Target, a probable chorismate pyruvate-lyase from Alteromonadaceae: MFPYSMPVKWQSLRDVTELRPSVADWLLNTGSLTERLQALTSHFKVELLGQKVACPDESERHRLSQNTNNTWQIREVILQGVPLETASKVGTNSTVKRQSMPQDWVFARSVLPDNLCNSTWANLGNQPLGSRIFNDDKFVRGEFEIGKLTYHPLNHKAFSPTQDFWARRSKFTIENYELLVAEAFLPDSPCYW

Starting binder, a 63-residue minibinder: MRSSSKMSIELIVKFILIMAMGLLADDPEIVREVAEEFGMTEEEYRENYAEFKERMERQSRRR

The predicted pose of the binder on its target:
Amino acid sequence: MFPYSMPVKWQSLRDVTELRPSVADWLLNTGSLTERLQALTSHFKVELLGQKVACPDESERHRLSQNTNNTWQIREVILQGVPLETASKVGTNSTVKRQSMPQDWVFARSVLPDNLCNSTWANLGNQPLGSRIFNDDKFVRGEFEIGKLTYHPLNHKAFSPTQDFWARRSKFTIENYELLVAEAFLPDSPCYW
Amino acid sequence: MRSSSKMSIELIVKFILIMAMGLLADDPEIVREVAEEFGMTEEEYRENYAEFKERMERQSRRR
Repeated sequence: MFPYSMPVKWQSLRDVTELRPSVADWLLNTGSLTERLQALTSHFKVELLGQKVACPDESERHRLSQNTNNTWQIREVILQGVPLETASKVGTNSTVKRQSMPQDWVFARSVLPDNLCNSTWANLGNQPLGSRIFNDDKFVRGEFEIGKLTYHPLNHKAFSPTQDFWARRSKFTIENYELLVAEAFLPDSPCYW
Repeated sequence: MRSSSKMSIELIVKFILIMAMGLLADDPEIVREVAEEFGMTEEEYRENYAEFKERMERQSRRR
């Protein structure tokens, strides 16, 4: 039930030694994850689990160097797809039966400044951002943090010791605003094909 | 309207939120809403979003 949360023991990339190259290719890719997933299916779907004002968890609060005046929104979604036959042909022996059903590929959790979620943008804090020209120095995507999933995020059942499923997290900074995006690559994810 | 050759900070924030919120940047509804808000065509929207992605990749490589 929303919020599901993503309790992962986050590590810097330097400290992770067991990441297979095929998995690393997905987790450390700085391009659009959504576009990469869309290319593998004709039926891509984003399922909103929920979005509300809520308190970030402890690891999230530690990652955010935020001033004390922000409220946060938590948003959680599932990215789902039905594999194309050609996309699943290499490296899988799965049966074709029931391939018409979407698979859960990625569970994503975002921690967003509440004032940035206003549809009109008129309330971007007390100082509107309009008319400023984008400057690369004012925008930073932090390095990925990586963590192994010991529990399925949606049902909280533990994975067996022989199962290796992973999550990644990034912090984005624009001027004095920060947000977090985390993605858990679920067992059916193309990341593990 | 203005030329789409430069992106404002407001547009960049919008792109970050679309990405962080798990929204599809190519969703026709999202494209229309952002293009209207910023006074651009849908083609200009797509060009700006592609440039945004390129800038993100450059920052990642410059660590």

The site is a largely hydrophobic patch of the target, including Leu112, Leu116, Trp121, Phe134, Phe139, Phe172, Ile174 and Leu179, bordered by charged residues such as Glu35, Arg75 and Asp136. The binder lays its first helix along this patch and its third helix beside it. Every structure and effect on binding here is a computed estimate, and none has been measured. Each mutant is compared with the parent sequence, meaning the best design up to that point.

I9W+R55V is predicted to be strongly deleterious. In the parent sequence, the binder's Ile9 packs against target Arg132, Ile174 and Glu175, while its Arg55 rests on Phe134 and forms a salt bridge with Asp136. The mutant has no reliable placement on the target. Tryptophan may be too bulky for position 9, though the swap at 55 could also contribute.

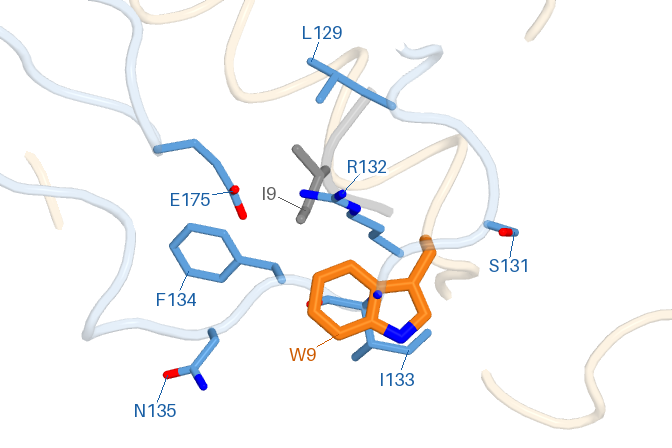
I9W laid onto the parent pose near target Arg132, Phe134 and Glu175, with the old side chain gray, the new one orange and target residues blue. Dashes in these pictures mark polar contacts in a single prediction; the text counts only contacts that most of the models share.

I12N+D26Y ranks far lower, and its binding mode is uncertain. The binder's Ile12 normally lies on target Phe134, and its Asp26 hydrogen bonds to Gln38. A polar amide is a poor substitute for a greasy contact, and tyrosine may not reproduce the short aspartate's hydrogen bond. Either could be responsible.

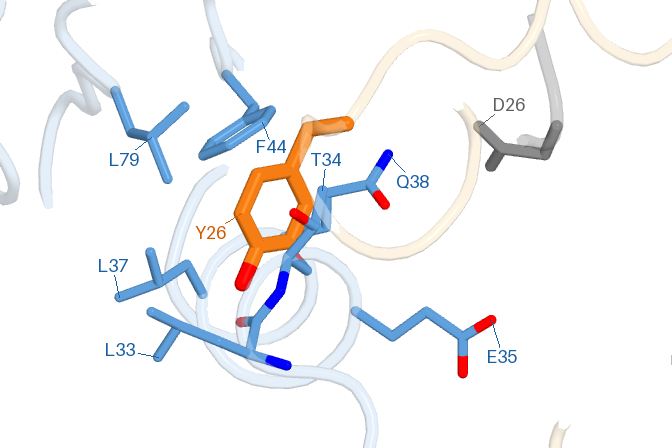
D26Y laid onto the parent pose near target Thr34, Glu35 and Gln38.

L24F+K53E is computed to be unfavorable, again without a well-defined complex. In the parent sequence, Leu24 packs against target Thr34 and Phe44, and Lys53 pairs with target Glu35. Reversing that charge would turn attraction into repulsion, although the larger ring at 24 may also fit poorly.

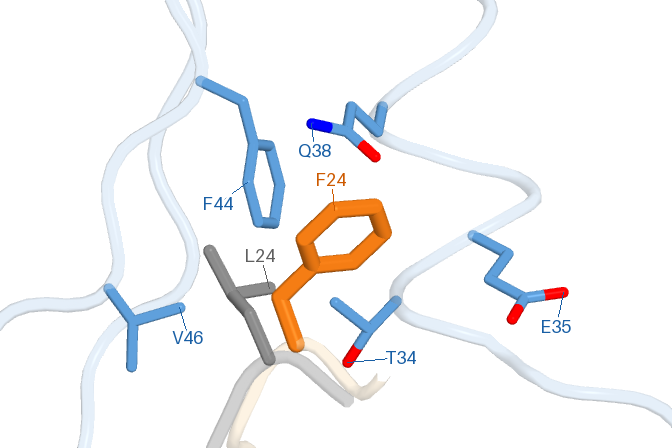
L24F beside target Thr34, Gln38 and Phe44.

G22F+F52Y is predicted to impair binding severely. The binder's Gly22 only grazes target Val46, and its Phe52 only grazes Phe139. These light contacts do not explain why the mutant finds no settled position. Possibly the loop after the first helix needs glycine's flexibility, or the added hydroxyl disturbs the binder's own packing.

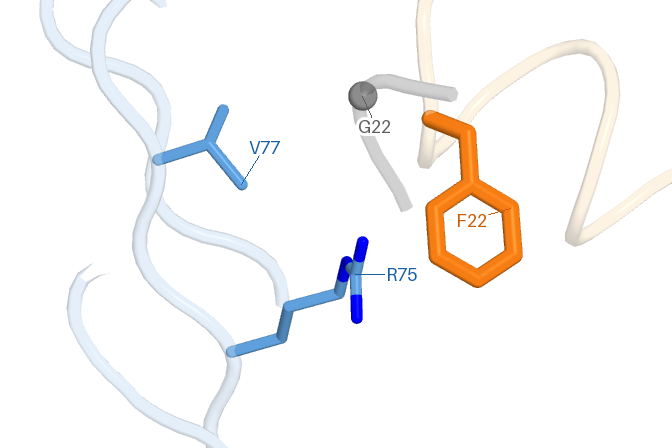
G22F near target Arg75 and Val77.

I12T+M21L ranks much lower and cannot be placed with confidence. Threonine brings a hydroxyl to the contact with target Phe134. The binder's Met21 packs on target Arg75 and Leu112, with a backbone hydrogen bond to Arg75, and branched leucine may not fit where flexible methionine does. The two effects cannot be separated.

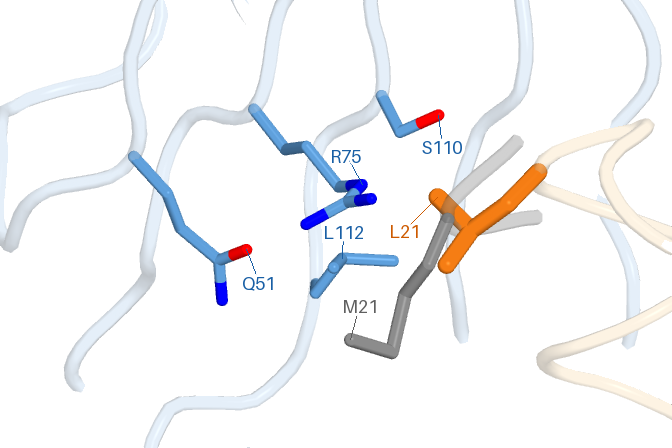
M21L among target Gln51, Arg75, Ser110 and Leu112.

I9V+R55I is predicted to be beneficial and becomes the parent sequence. The binder's Val9 keeps the backbone hydrogen bond to target Arg132 and now packs on Arg132 and Phe134. Its Ile55 stays on Phe134 but gives up the salt bridge to Asp136, so that pairing is evidently dispensable. Binder Glu10, Glu37 and Phe38 also come to rest on target Trp121. Compact hydrophobic groups around Phe134 may seat the binder better.

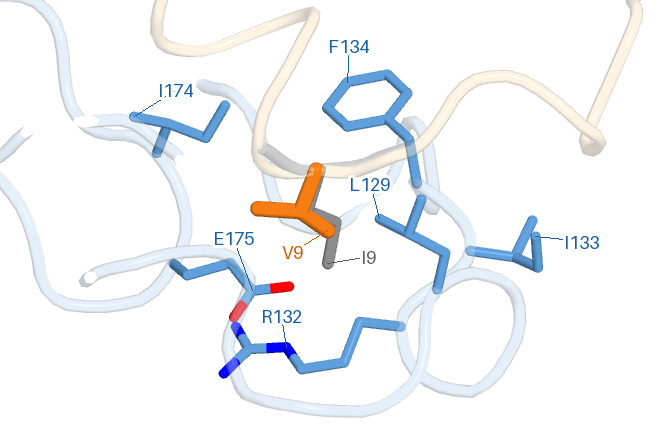
I9V near target Arg132, Phe134 and Ile174.

I12L+G22A is predicted to be deleterious, and the binder shifts on the target. Its residue 12 leaves target Phe134 and Ile174 for Ile133, while Ala22 makes a backbone hydrogen bond to Thr34. Despite some new packing elsewhere, the backbone hydrogen bonds from binder Met7 to Phe134 and from Val9 to Arg132 are lost. Breaking those anchors is a plausible cost, whichever swap causes the movement.

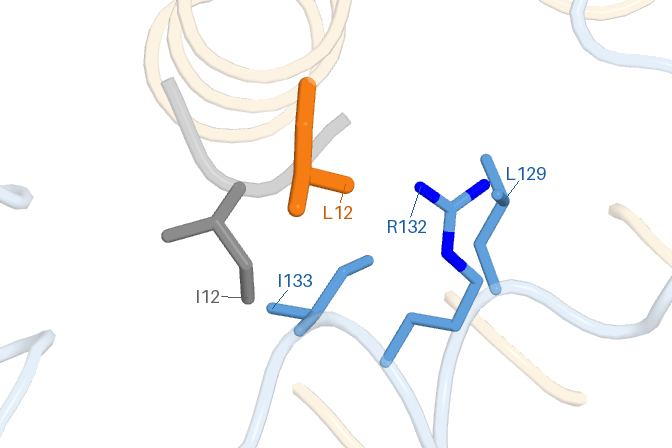
I12L near target Leu129, Arg132 and Ile133, with the old binder laid onto the new pose.

M56A+R58V is computed to be highly unfavorable, leaving no dependable pose. In the parent sequence, Met56 reaches target Phe139, Arg141 and Phe172, and Arg58 forms a salt bridge with Asp136. Alanine is too short to fill methionine's space and valine has no charge, so the third helix probably loses much of its grip.

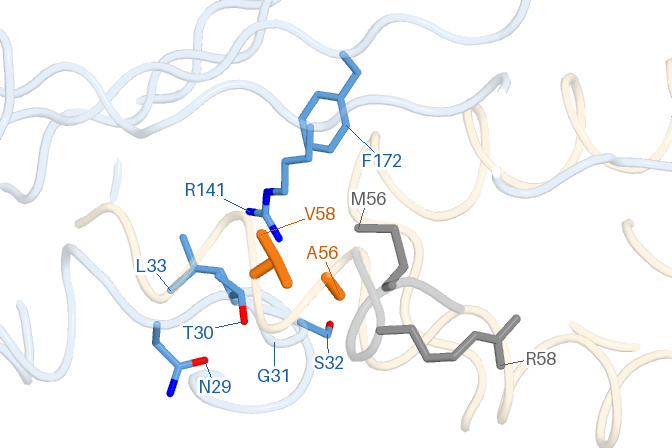
M56A+R58V laid onto the parent pose, with target Thr30, Arg141 and Phe172.

I12V+R62T is predicted to be neutral and is not kept. The binder's Val12 touches target Phe134 and Ile174 just as isoleucine does, and residue 62 has no stable contact in either form. Position 12 appears able to spare a methyl group.

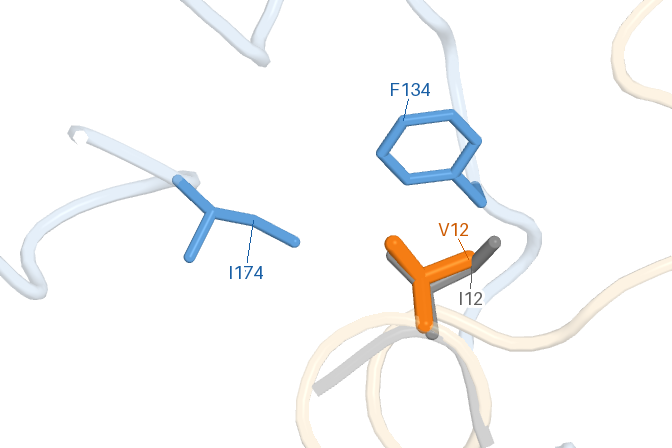
I12V beside target Phe134 and Ile174.

E10P+V13P ranks far below the parent sequence, with no credible complex. Before the swaps, the binder's Glu10 lies on target Trp121 and its Val13 on Leu116 and Trp121. Proline lacks the backbone NH that a helix uses for hydrogen bonding, so the pair likely distorts the main contact helix.

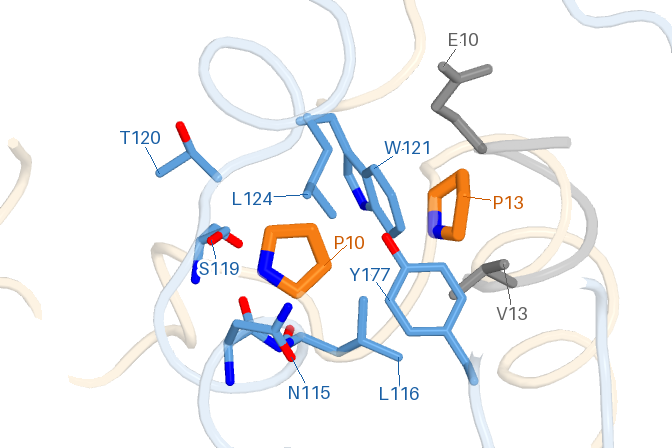
E10P+V13P laid onto the parent pose near target Leu116, Trp121 and Tyr177.

V9L+K14L is predicted to impair binding. The binder's Leu9 keeps its hold on target Arg132 but trades Phe134 for Glu175, and Leu14 packs on Trp121 as lysine does. Binder Glu10 and Phe38 lose Trp121, although Glu33 gains a hydrogen bond to it. The added hydrophobic bulk seems to rearrange the packing without improving it.

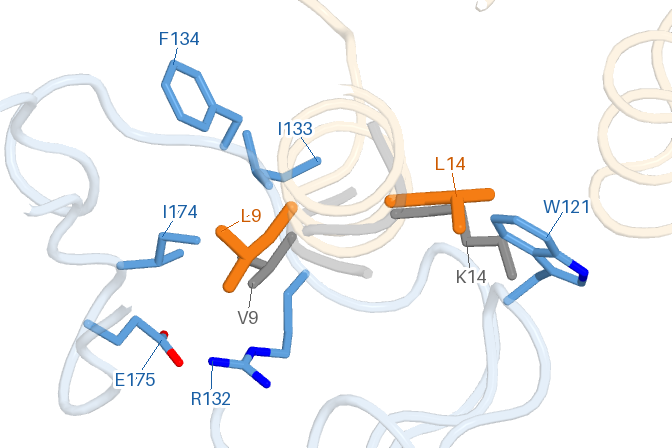
V9L+K14L with target Trp121, Arg132, Phe134 and Glu175.

Y49N+S60H is predicted to be very deleterious, and the binder's position becomes uncertain. In the parent sequence, Tyr49 hydrogen bonds to target Glu35, and Ser60 sits against target Thr30 and hydrogen bonds to it. Asparagine is probably too short to replace the tyrosine, while histidine may crowd Thr30.

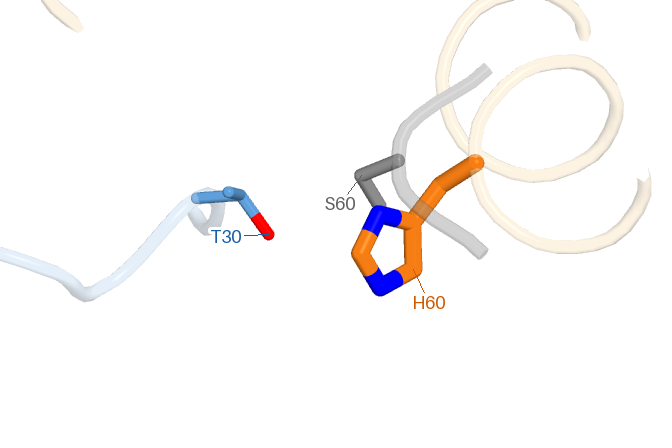
S60H next to target Thr30.

S5G+E10K ranks about level with the parent sequence, which stays in place. Binder residue 5 has no lasting contact either way. The pose shifts, with the binder's residue 10 moving from target Trp121 to Leu129 and Gly130, and its Glu37 and Phe38 also leaving Trp121. Position 10 seems to accept either charge.

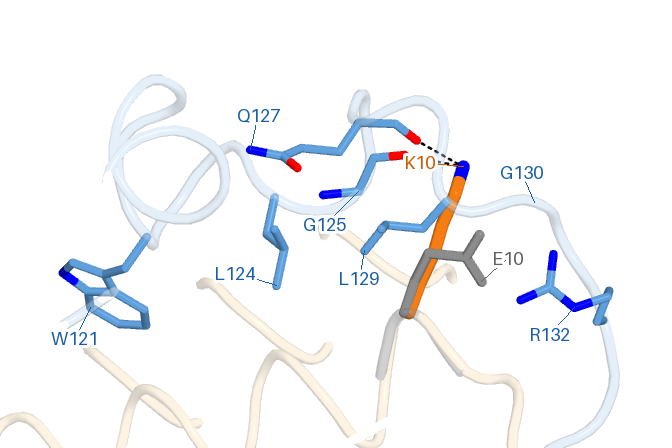
E10K near target Trp121, Leu129 and Gly130.

V13L+Q59K is predicted to improve binding, and both swaps carry forward. The binder's Leu13 keeps valine's contacts with target Leu116 and Trp121 and extends to Ile174 and Tyr177, suggesting that it fills spare hydrophobic space. Its Lys59 still packs on Phe139 and adds hydrogen bonds to the backbone of target Asp136 and Phe139. Binder Ser60 also gains a hydrogen bond to Arg141. Either swap could account for the gain.

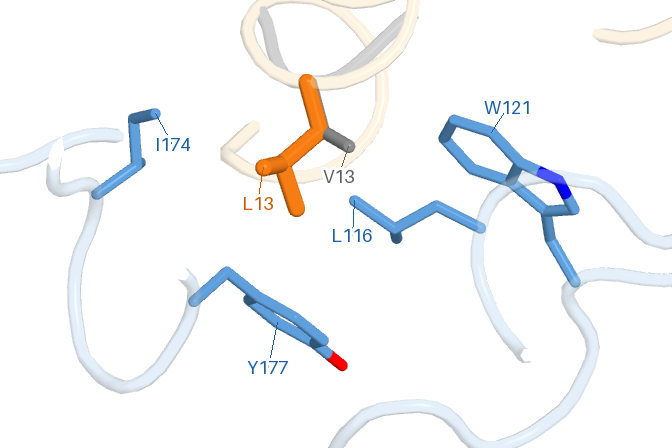
V13L among target Leu116, Trp121, Ile174 and Tyr177.

I16L+E36K ranks lower. The binder's residue 16 keeps target Phe139 and Leu179 but exchanges Ile174 for Phe172, while residue 36 remains without a regular partner. Binder Val9 also loses Phe134, and Leu23 and Leu24 lose Thr34. Isoleucine's shape may suit this central spot better, though an indirect effect of the charge reversal is possible.

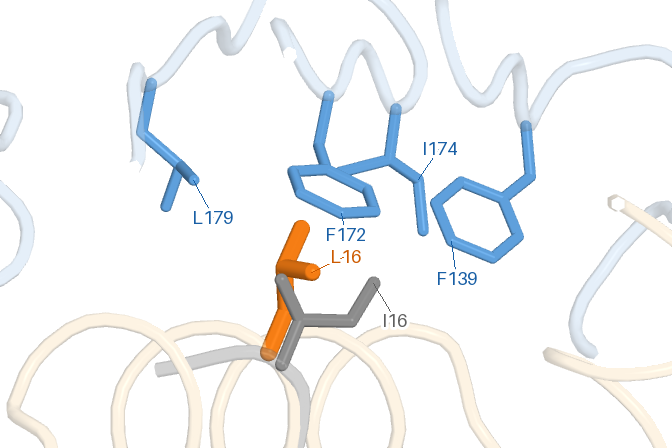
I16L among target Phe139, Phe172, Ile174 and Leu179.

I12A+M19H is computed to be favorable and becomes the parent sequence. The binder's Ala12 still touches target Phe134, and its His19 takes over methionine's contact with Phe172. The differences lie nearby: binder Ile16 adds Phe172, Leu17 adds Cys117, and Gly22 replaces Leu23 as the backbone partner of Thr34. A smaller residue at 12 may let the helix settle, or the histidine ring may suit Phe172.

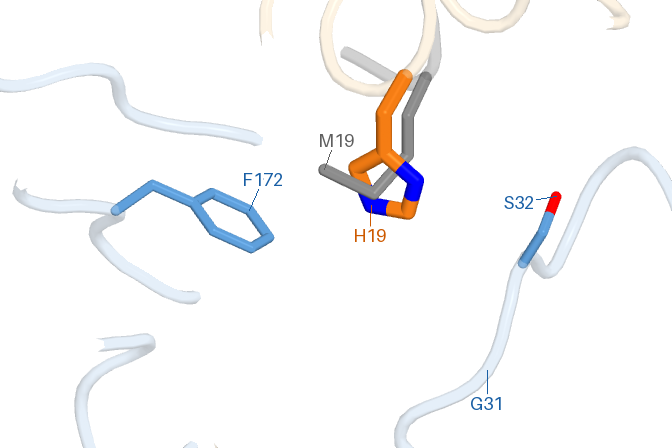
M19H near target Gly31, Ser32 and Phe172.

The best design overall carries I9V+I12A+V13L+M19H+R55I+Q59K. It ranks far higher than the starting binder, and its interface is predicted with confidence.

Final sequence: MRSSSKMSVELALKFILIHAMGLLADDPEIVREVAEEFGMTEEEYRENYAEFKEIMERKSRRR

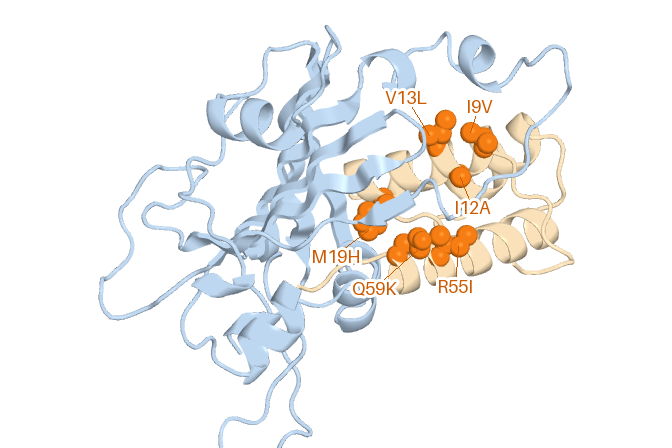
The final complex, with the target pale blue, the binder pale orange and the side chains that differ from the start as orange spheres.

The predictions favor an unbroken first helix with hydrophobic side chains matched in size to the target. Binder positions 9 and 12 do best with small nonpolar residues, valine and alanine, beside target Phe134, with backbone hydrogen bonds from binder 7 and 9 to Phe134 and Arg132 intact. Leucine at 13 spans target Leu116, Trp121, Ile174 and Tyr177, and isoleucine at 16 meets Phe139, Phe172, Ile174 and Leu179. Binder Leu17, His19, Met21 and Leu24 continue the packing, with glycine retained at 22.

On the third helix, the favored design places isoleucine at 55 against target Phe134 and methionine at 56 against Phe139 and Phe172. Its polar residues match the rim: binder Tyr49 and Lys53 engage target Glu35, Arg58 and Lys59 pair with Asp136 and Asp137, and the small Ser60 fits against Thr30.

The predictions argue against prolines in the first helix, larger residues at 9, 22, 24 or 60, polar residues or leucine at 12, leucine at 16, shortening 49 or 56, and removing the positive charge at 53 or 58. Because every swap is tested with a partner, these preferences for single positions remain inferences.